The surface this binder covers is a mostly helical patch, with aromatic and other nonpolar side chains flanked by charged ones, on a phosphate ABC transporter substrate-binding protein from Betaproteobacteria. Every structure described here is a computer model, and every binding outcome is a prediction drawn from those models, not a measurement.

Target sequence: MLKLLPVLFTLAWTGGSASAANAAEIHLVAARGGQIENLTIDEAEQLYLGRKTTLSNGTPVKLVDLPAGTARDRLYLLLTGKNPIQTRAYWSRQVFTGRALPPREAESQQQARDWLATTPDAIGYLPADVTDSRLRILLRLP

Starting 65-residue minibinder: MSKIERIINEISERYPDDPEIQDHVRRLRELVSYGFTPDDIKDLAKTYFTKENEEKVVKVVDKYN

Predicted complex (target, then binder):
């Protein structure tokens, strides 16, 4: 009897999450050896809402966004409490009232990693299962 | 080119000498990656544009309906 395979699809699907020991979904990151060594969750939230452009110590920050997708949705939800519809409405209001612009969007995760590695005053984020020795982890979300 | 980008580009092309429309186009382009629909452009125009500019924008959006 050759009707064997619903179990195999289930096993393949279960490999997509971060390890149970880590539990993090998103890391905020900056260039190792750059200007940004520390970041609080409150600072990160204020930056990604466009409410501030500097750290509490006055260091100017350039923000990077990933392309539309799961990682960006998780960043905004975990950091700011906004789902994608709420995030869109928020940035629409900021842009059309002249209060802020969204972070600079990379064309790909790889481009985001390269920008972050070569831009000493930039902050961005990556899925927690991505490692890059050129970057330091500033925050682990959740 | 996405449907939303084609709509924004047509708005820009129909009103090339209108500085208010061109400013709105610049702002709309900043938002493209956040998943806008044609109805969202109409809602933004209703909220933020003059009545005259809203009517111009809605005419273009409705062409893509």
């Amino acid at each position: 009897m050759l009707k064997l395979l619903p179990v195999l699809f289930t096993l393949a699907w279960t490999g997509g999450s971060a390890s149970a020991a880590n539990a993090a979904e998103i890391h905020l990151v900056a260039a190792r050896g750059g200007q940004i060594e520390n970041l609080t969750i409150d600072e990160a939230e204020q930056l990604y809402l466009g409410r501030k452009t500097t750290l509490s110590n006055g260091t100017p920050v350039k923000l990077v966004d990933l392309p539309a997708g799961t990682a960006r949705d998780r960043l905004y939800l975990l950091l700011t409490g906004k789902n994608p519809i709420q995030t869109r409405a928020y940035w629409s209001r900021q842009v059309f009232t002249g209060r802020a612009l969204p972070p600079r969007e990379a064309e790909s995760q790889q481009q985001a990693r390269d920008w972050l590695a070569t831009t000493p005053d930039a902050i961005g984020y990556l899925p927690a299962d991505v490692t890059d020795s050129r970057l330091r982890i500033l925050l682990r979300l959740p | 080119m996405s449907k939303i980008e084609r709509i924004i580009n047509e708005i820009s092309e129909r009103y090339p000498d209108d500085p208010e429309i061109q400013d709105h186009v610049r702002r709309l382009r900043e938002l493209v990656s956040y998943g806008f629909t044609p109805d969202d452009i109409k809602d933004l125009a209703k909220t933020y544009f003059t009545k005259e500019n809203e009517e111009k924008v809605v005419k273009v959006v409705d062409k893509y309906n």

The binder's second helix lays Leu31 against the target's Trp91, Ser92, Val95 and Phe96. From its third helix, Asp40 forms a salt bridge with target Arg88, while Leu44 and Tyr48 meet Phe96. Each trial swaps residues in the running best, initially this starting binder. Throughout, residues numbered 65 or higher are the target's.

Binder Phe36, in the loop between those helices, rests against target Arg88. Does Phe36Trp damage binding? It does; predicted binding suffers, and the swap is dropped. Tryptophan still touches Arg88, so the contacts do not explain the loss, though the larger ring may fit this loop less well.

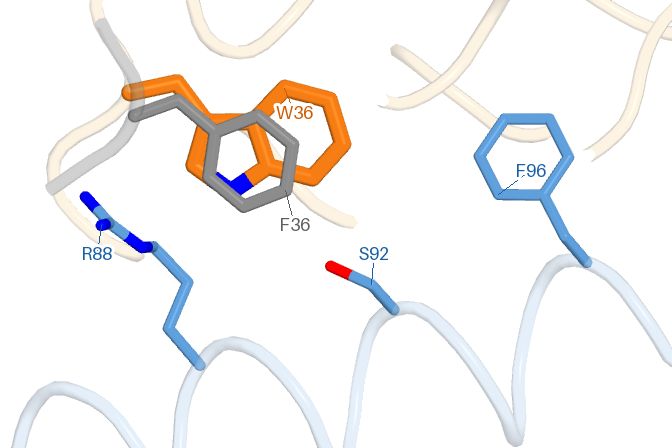
Phe36Trp, with the old side chain in gray, the new one in orange, and target Arg88, Ser92 and Phe96 in blue. These views use one predicted model apiece and draw its polar contacts as dashes; only those that persist from model to model count as bonds in the text.

On the second helix, Arg27 touches Phe96 and hydrogen-bonds to the Val95 backbone, while Tyr34 hydrogen-bonds to Asp65 and lies among Arg72, Thr87, Arg88, Trp91 and Pro102. Is it correct to say that Arg27Val with Tyr34Gln outperforms the running best? No; it is predicted to underperform badly. The variant cannot be placed reliably on the target. Losing either the arginine's reach or the tyrosine's ring could be responsible.

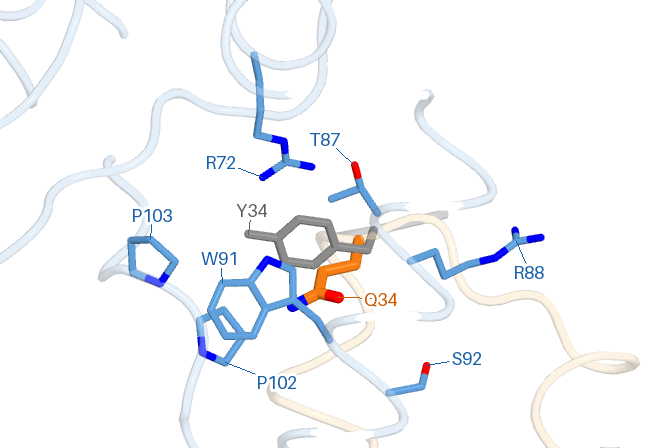
Tyr34Gln, laid onto the earlier pose, with target Arg72, Arg88, Trp91 and Pro102.

In the same helix, His24 only grazes Phe96, whereas Leu31 nestles among Trp91, Ser92, Val95 and Phe96. Suppose His24Tyr and Leu31Ser are introduced: what happens to binding? It probably weakens sharply, and no dependable pose emerges. A small, polar serine may leave the nonpolar patch uncovered, although the tyrosine could also contribute.

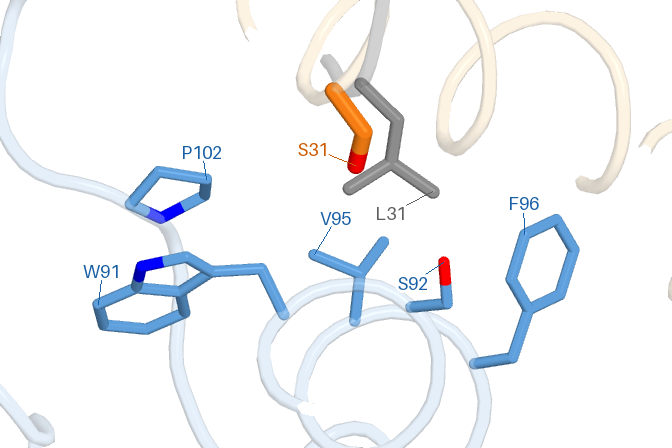
Leu31Ser, laid onto the earlier pose, with target Trp91, Ser92, Val95 and Phe96.

Leu28, also on the second helix, touches Phe96, and Phe36 touches Arg88. Would a variant with Leu28Glu and Phe36Trp bind more weakly than the running best, or more strongly? Much more weakly, by prediction, with its position left uncertain. Phe36Trp alone costs less, which suggests that a charge beside Phe96 adds to the harm.

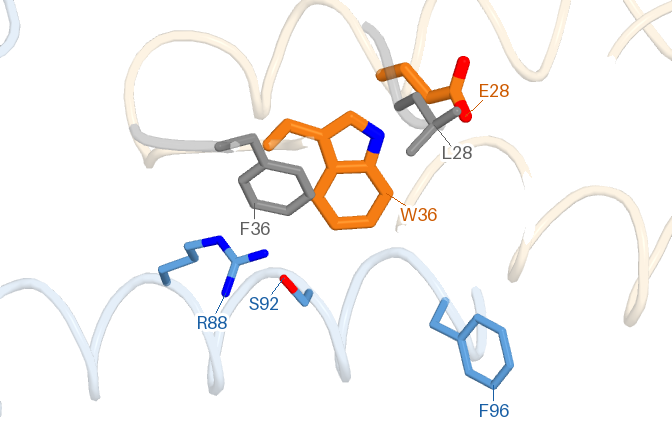
Phe36Trp and Leu28Glu with target Arg88, Ser92 and Phe96.

Phe49, in the loop after the third helix, also leans on Phe96. Does Phe49Met harm binding? It doesn't; predicted binding improves greatly, and this becomes the running best. Methionine keeps the Phe96 contact while the binder shifts. Phe36 gains Trp91, Ser92 and Val95, Arg27 leaves Val95, and Leu31 leaves Trp91. A flexible nonpolar chain may settle against Phe96 more easily than a rigid ring.

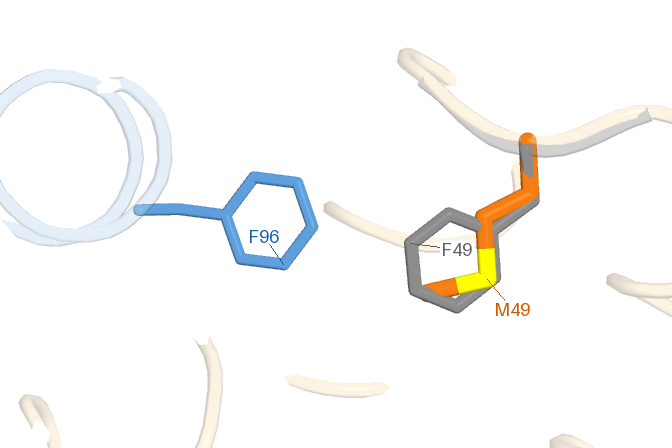
Phe49Met beside target Phe96, with the old binder laid onto the new pose.

In this pose, Glu30 on the second helix just brushes Val95, and Tyr34 touches only Pro102. Is it fair to say that Glu30Ile with Tyr34Phe beats the running best? Yes; it is predicted to bind better, and both swaps are kept. The binder shifts again, with Ile30 on Pro102 and Phe34 among Arg72, Thr87, Arg88, Trp91 and Pro102. Leu31 regains Trp91, while Phe36 gives up its recent gains. Less polar side chains seem to suit this area, but neither swap can be credited alone.

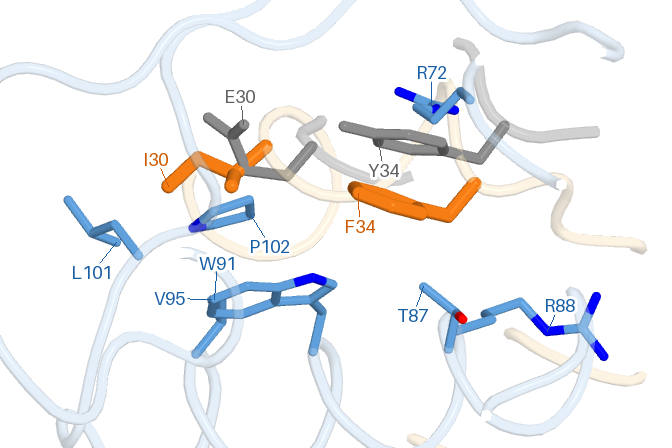
Tyr34Phe and Glu30Ile with target Arg72, Arg88, Trp91 and Pro102, the old binder laid onto the new pose.

Tyr48 on the third helix now lies against Arg93 and Phe96. If Tyr48Ile is introduced, what becomes of binding? It is expected to weaken greatly, so tyrosine stays. Isoleucine keeps Phe96 but loses Arg93, and its short, branched chain is probably a poor substitute for a broad ring.

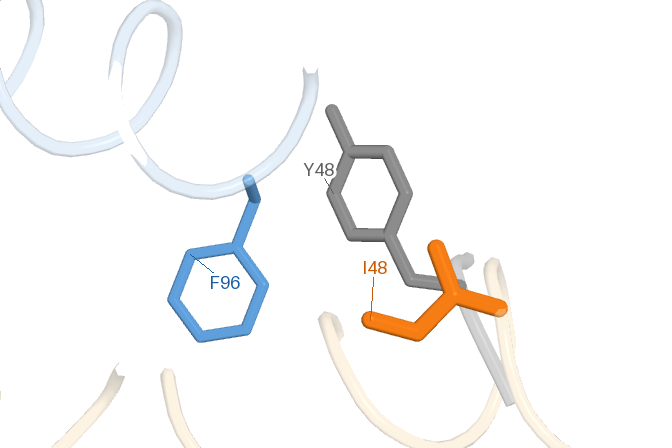
Tyr48Ile beside target Phe96, with the old binder laid onto the new pose.

Leu31 and Phe34 share Trp91, with the leucine extending toward Phe96 and the ring toward Arg72 and Pro102. Would Leu31Gln with Phe34Leu make binding weaker or stronger? Far weaker, the prediction says, and the model finds no convincing placement. One swap adds polarity and the other removes a ring, so either might spoil the cover over Trp91.

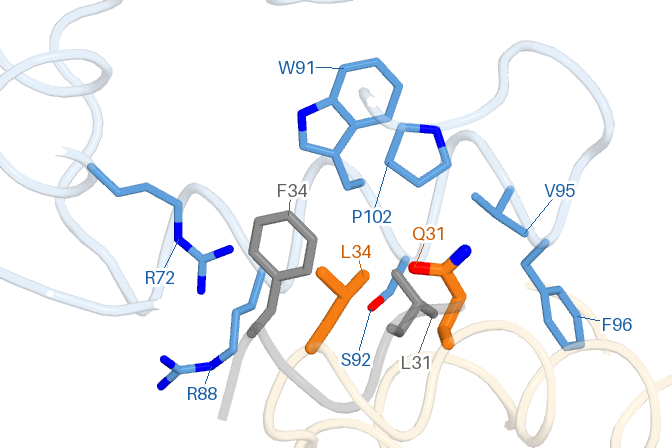
Phe34Leu and Leu31Gln with target Arg88, Trp91, Val95 and Phe96.

Ser33 on the second helix hydrogen-bonds to Arg72 and Glu105, and Phe36 sits against Arg88. Do Ser33Lys and Phe36Trp together damage binding? They do; computed binding suffers heavily. Lysine gains a salt bridge to Asp65 and a hydrogen bond to the Pro103 backbone, and tryptophan reaches Ser92. However, the lysine's positive charge lies near Arg72, which Phe34 no longer touches. Repulsion may add to the cost already seen for Phe36Trp.

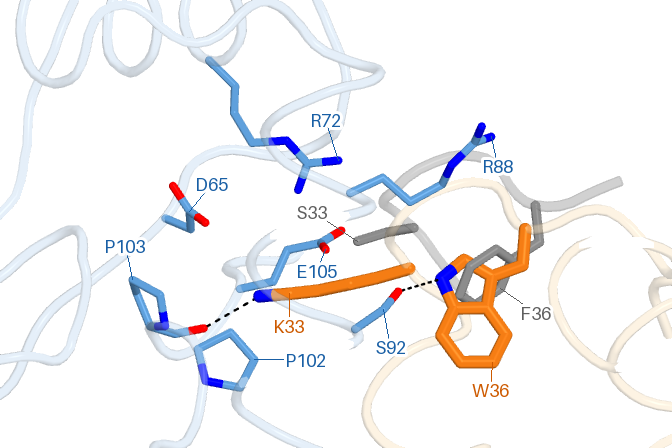
Ser33Lys and Phe36Trp with target Asp65, Arg72, Arg88 and Glu105.

On the third helix, Leu44 touches Phe96, and Tyr48 touches Arg93 and Phe96. Is it correct that Leu44Ile with Tyr48Glu outperforms the running best? No; its predicted binding falls far short. In a shifted pose, Ile44 meets Ser92, Arg93 and Phe96, Glu48 meets Phe96 and Thr97, and Leu31 loses Trp91. Trading a ring for a charge beside Phe96 is a plausible cause, though isoleucine may also suit the helix less well.

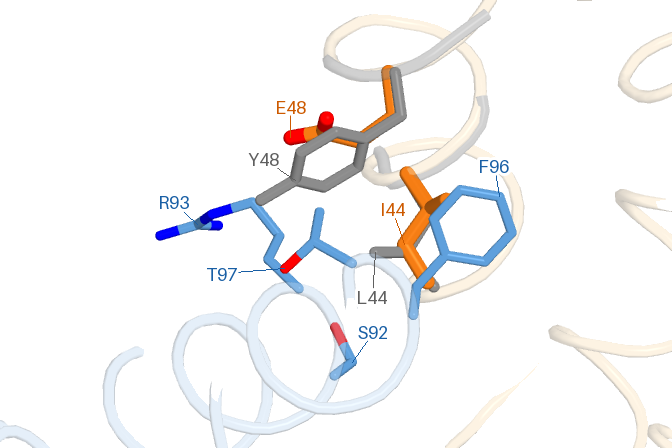
Tyr48Glu and Leu44Ile with target Ser92, Arg93, Phe96 and Thr97, the old binder laid onto the new pose.

Arg27 lies along Val95 and Phe96, while Ser33 bonds to Arg72 and Glu105. Suppose Arg27Trp and Ser33Tyr go in: how does binding respond? It probably weakens a great deal. There is no trustworthy pose to inspect, but either bulky ring could crowd the second helix away from the target.

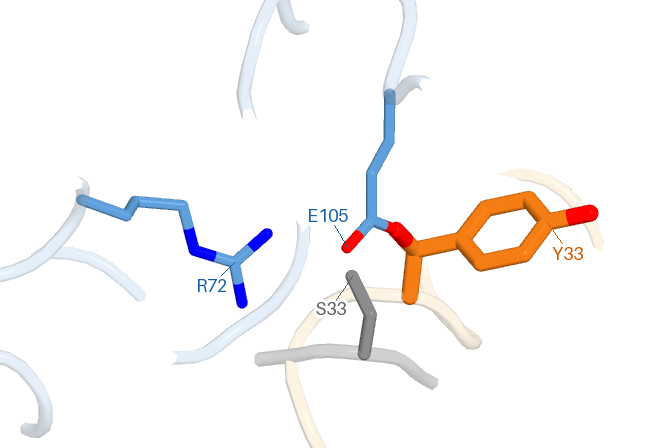
Ser33Tyr with target Arg72 and Glu105.

The running best thus still has Arg27 on Val95 and Phe96, and Phe36 on Arg88. Would Arg27Lys with Phe36Leu bind more weakly or more strongly? More strongly, according to the model, and both swaps are carried forward. Each new residue keeps the same partners, while Phe34 gains contact with Tyr76 and a backbone hydrogen bond to Arg88. One or both smaller side chains may let that ring seat more closely.

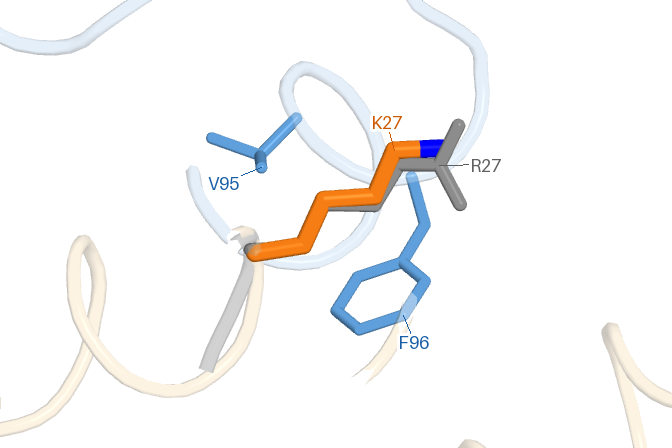
Arg27Lys with target Val95 and Phe96.

Lys27 and Leu31 both touch Val95 and Phe96, and the leucine also meets Trp91 and Ser92. Does combining Lys27Leu with Leu31Trp hurt binding? It does; predicted binding drops steeply, and no reliable pose is found. Tryptophan may be too large for the space at position 31, though losing the lysine could matter as well.

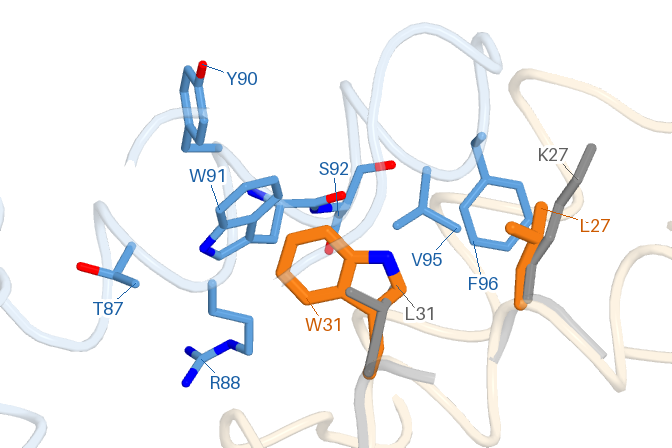
Leu31Trp and Lys27Leu, laid onto the earlier pose, with target Trp91, Ser92, Val95 and Phe96.

Lys27 remains on Val95 and Phe96, and Tyr48 now contacts Phe96 and Thr97. Is it true that Lys27Leu with Tyr48Arg outdoes the running best? No; it is predicted to do far worse. Leu27 keeps the lysine's partners and Arg48 hydrogen-bonds to the Phe96 backbone, but Arg88 loses its contact with Leu36 and its bond to Phe34. Loss of the ring at 48 would fit the earlier results, although Lys27Leu may share the blame.

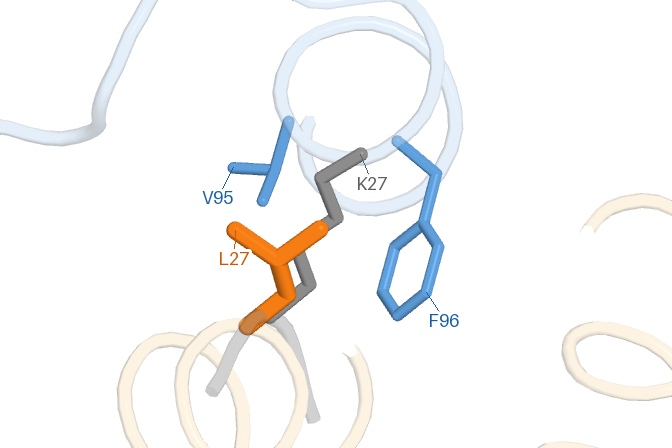
Lys27Leu with target Val95 and Phe96.

Phe34 is surrounded by Arg72, Tyr76, Thr87, Arg88, Trp91 and Pro102. Suppose Phe34Met is made alone: what happens? Binding is expected to weaken, so phenylalanine stays. Methionine reaches only Arg88 and Trp91, and neighboring Ser33 loses its side-chain hydrogen bonds. A slender chain apparently fills this site less fully than a ring.

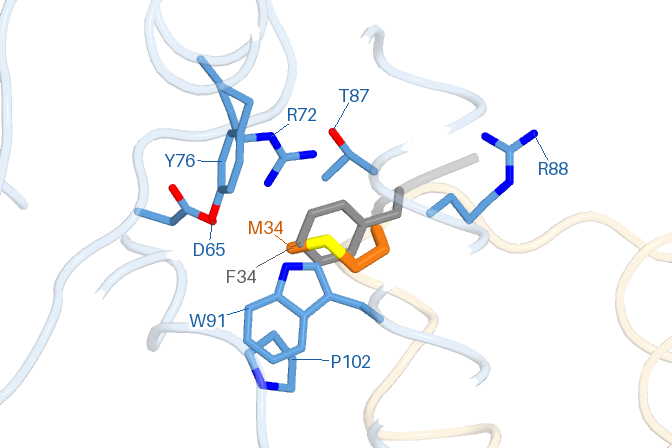
Phe34Met with target Arg72, Tyr76, Arg88, Trp91 and Pro102.

Ser33 bonds to Arg72 and Glu105 through its hydroxyl, and to Arg72 through its backbone. Would Ser33Gly leave binding weaker or stronger? Probably neither; the predictions are roughly equal, and serine is retained. Glycine keeps the backbone bond, while Phe34 loses Tyr76. The hydroxyl's bonds seem to add little, perhaps because water competes for them.

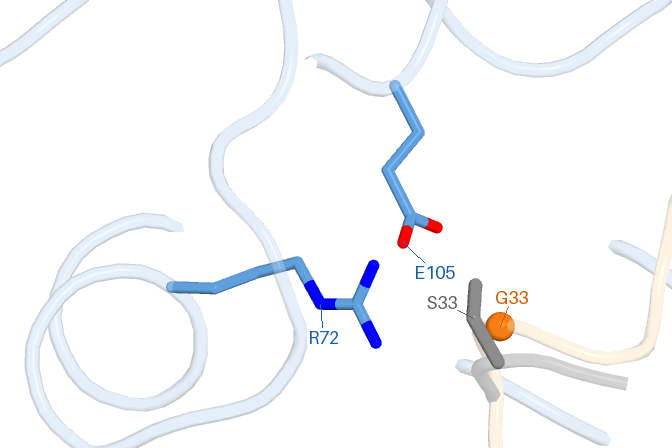
Ser33Gly with target Arg72 and Glu105.

The best design overall carries Arg27Lys, Glu30Ile, Tyr34Phe, Phe36Leu and Phe49Met. It is predicted to bind far better than the start, with a confidently modelled interface.

Its sequence: MSKIERIINEISERYPDDPEIQDHVRKLRILVSFGLTPDDIKDLAKTYMTKENEEKVVKVVDKYN

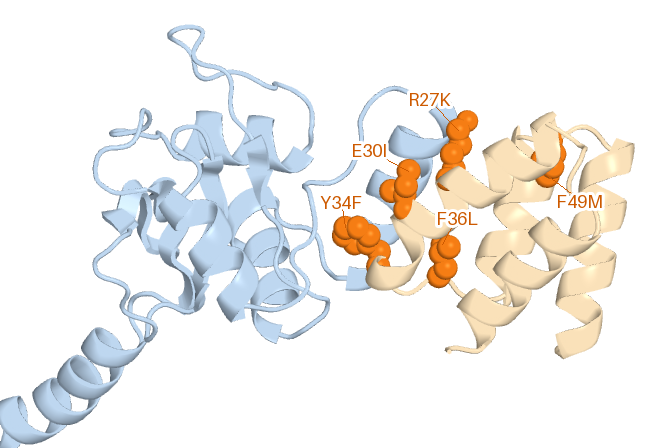
The whole final complex, with the target in pale blue, the binder in pale orange and the side chains that differ from the start as orange spheres.

Against this target, the predictions favor a binder that covers Trp91, Val95 and Phe96 with well-fitted nonpolar side chains. That means leucine at binder positions 28 and 31, phenylalanine at 34, tyrosine at 48 and flexible methionine at 49. Single swaps support the choices at 34, 48 and 49, whereas the leucines are inferred from paired swaps, as are Lys27, Ile30 and Leu36. Position 33 does best with a small residue whose backbone can bond to target Arg72. The binder's Asp40 retains its salt bridge to Arg88, though its worth is untested.

The predictions disfavor tryptophan at 36 and removal of the ring at 34 or 48. Less directly, they warn against a polar or oversized residue at 31, a charge at 28 or 48, and bulk or positive charge at 33, even where the swap brings a new hydrogen bond or salt bridge.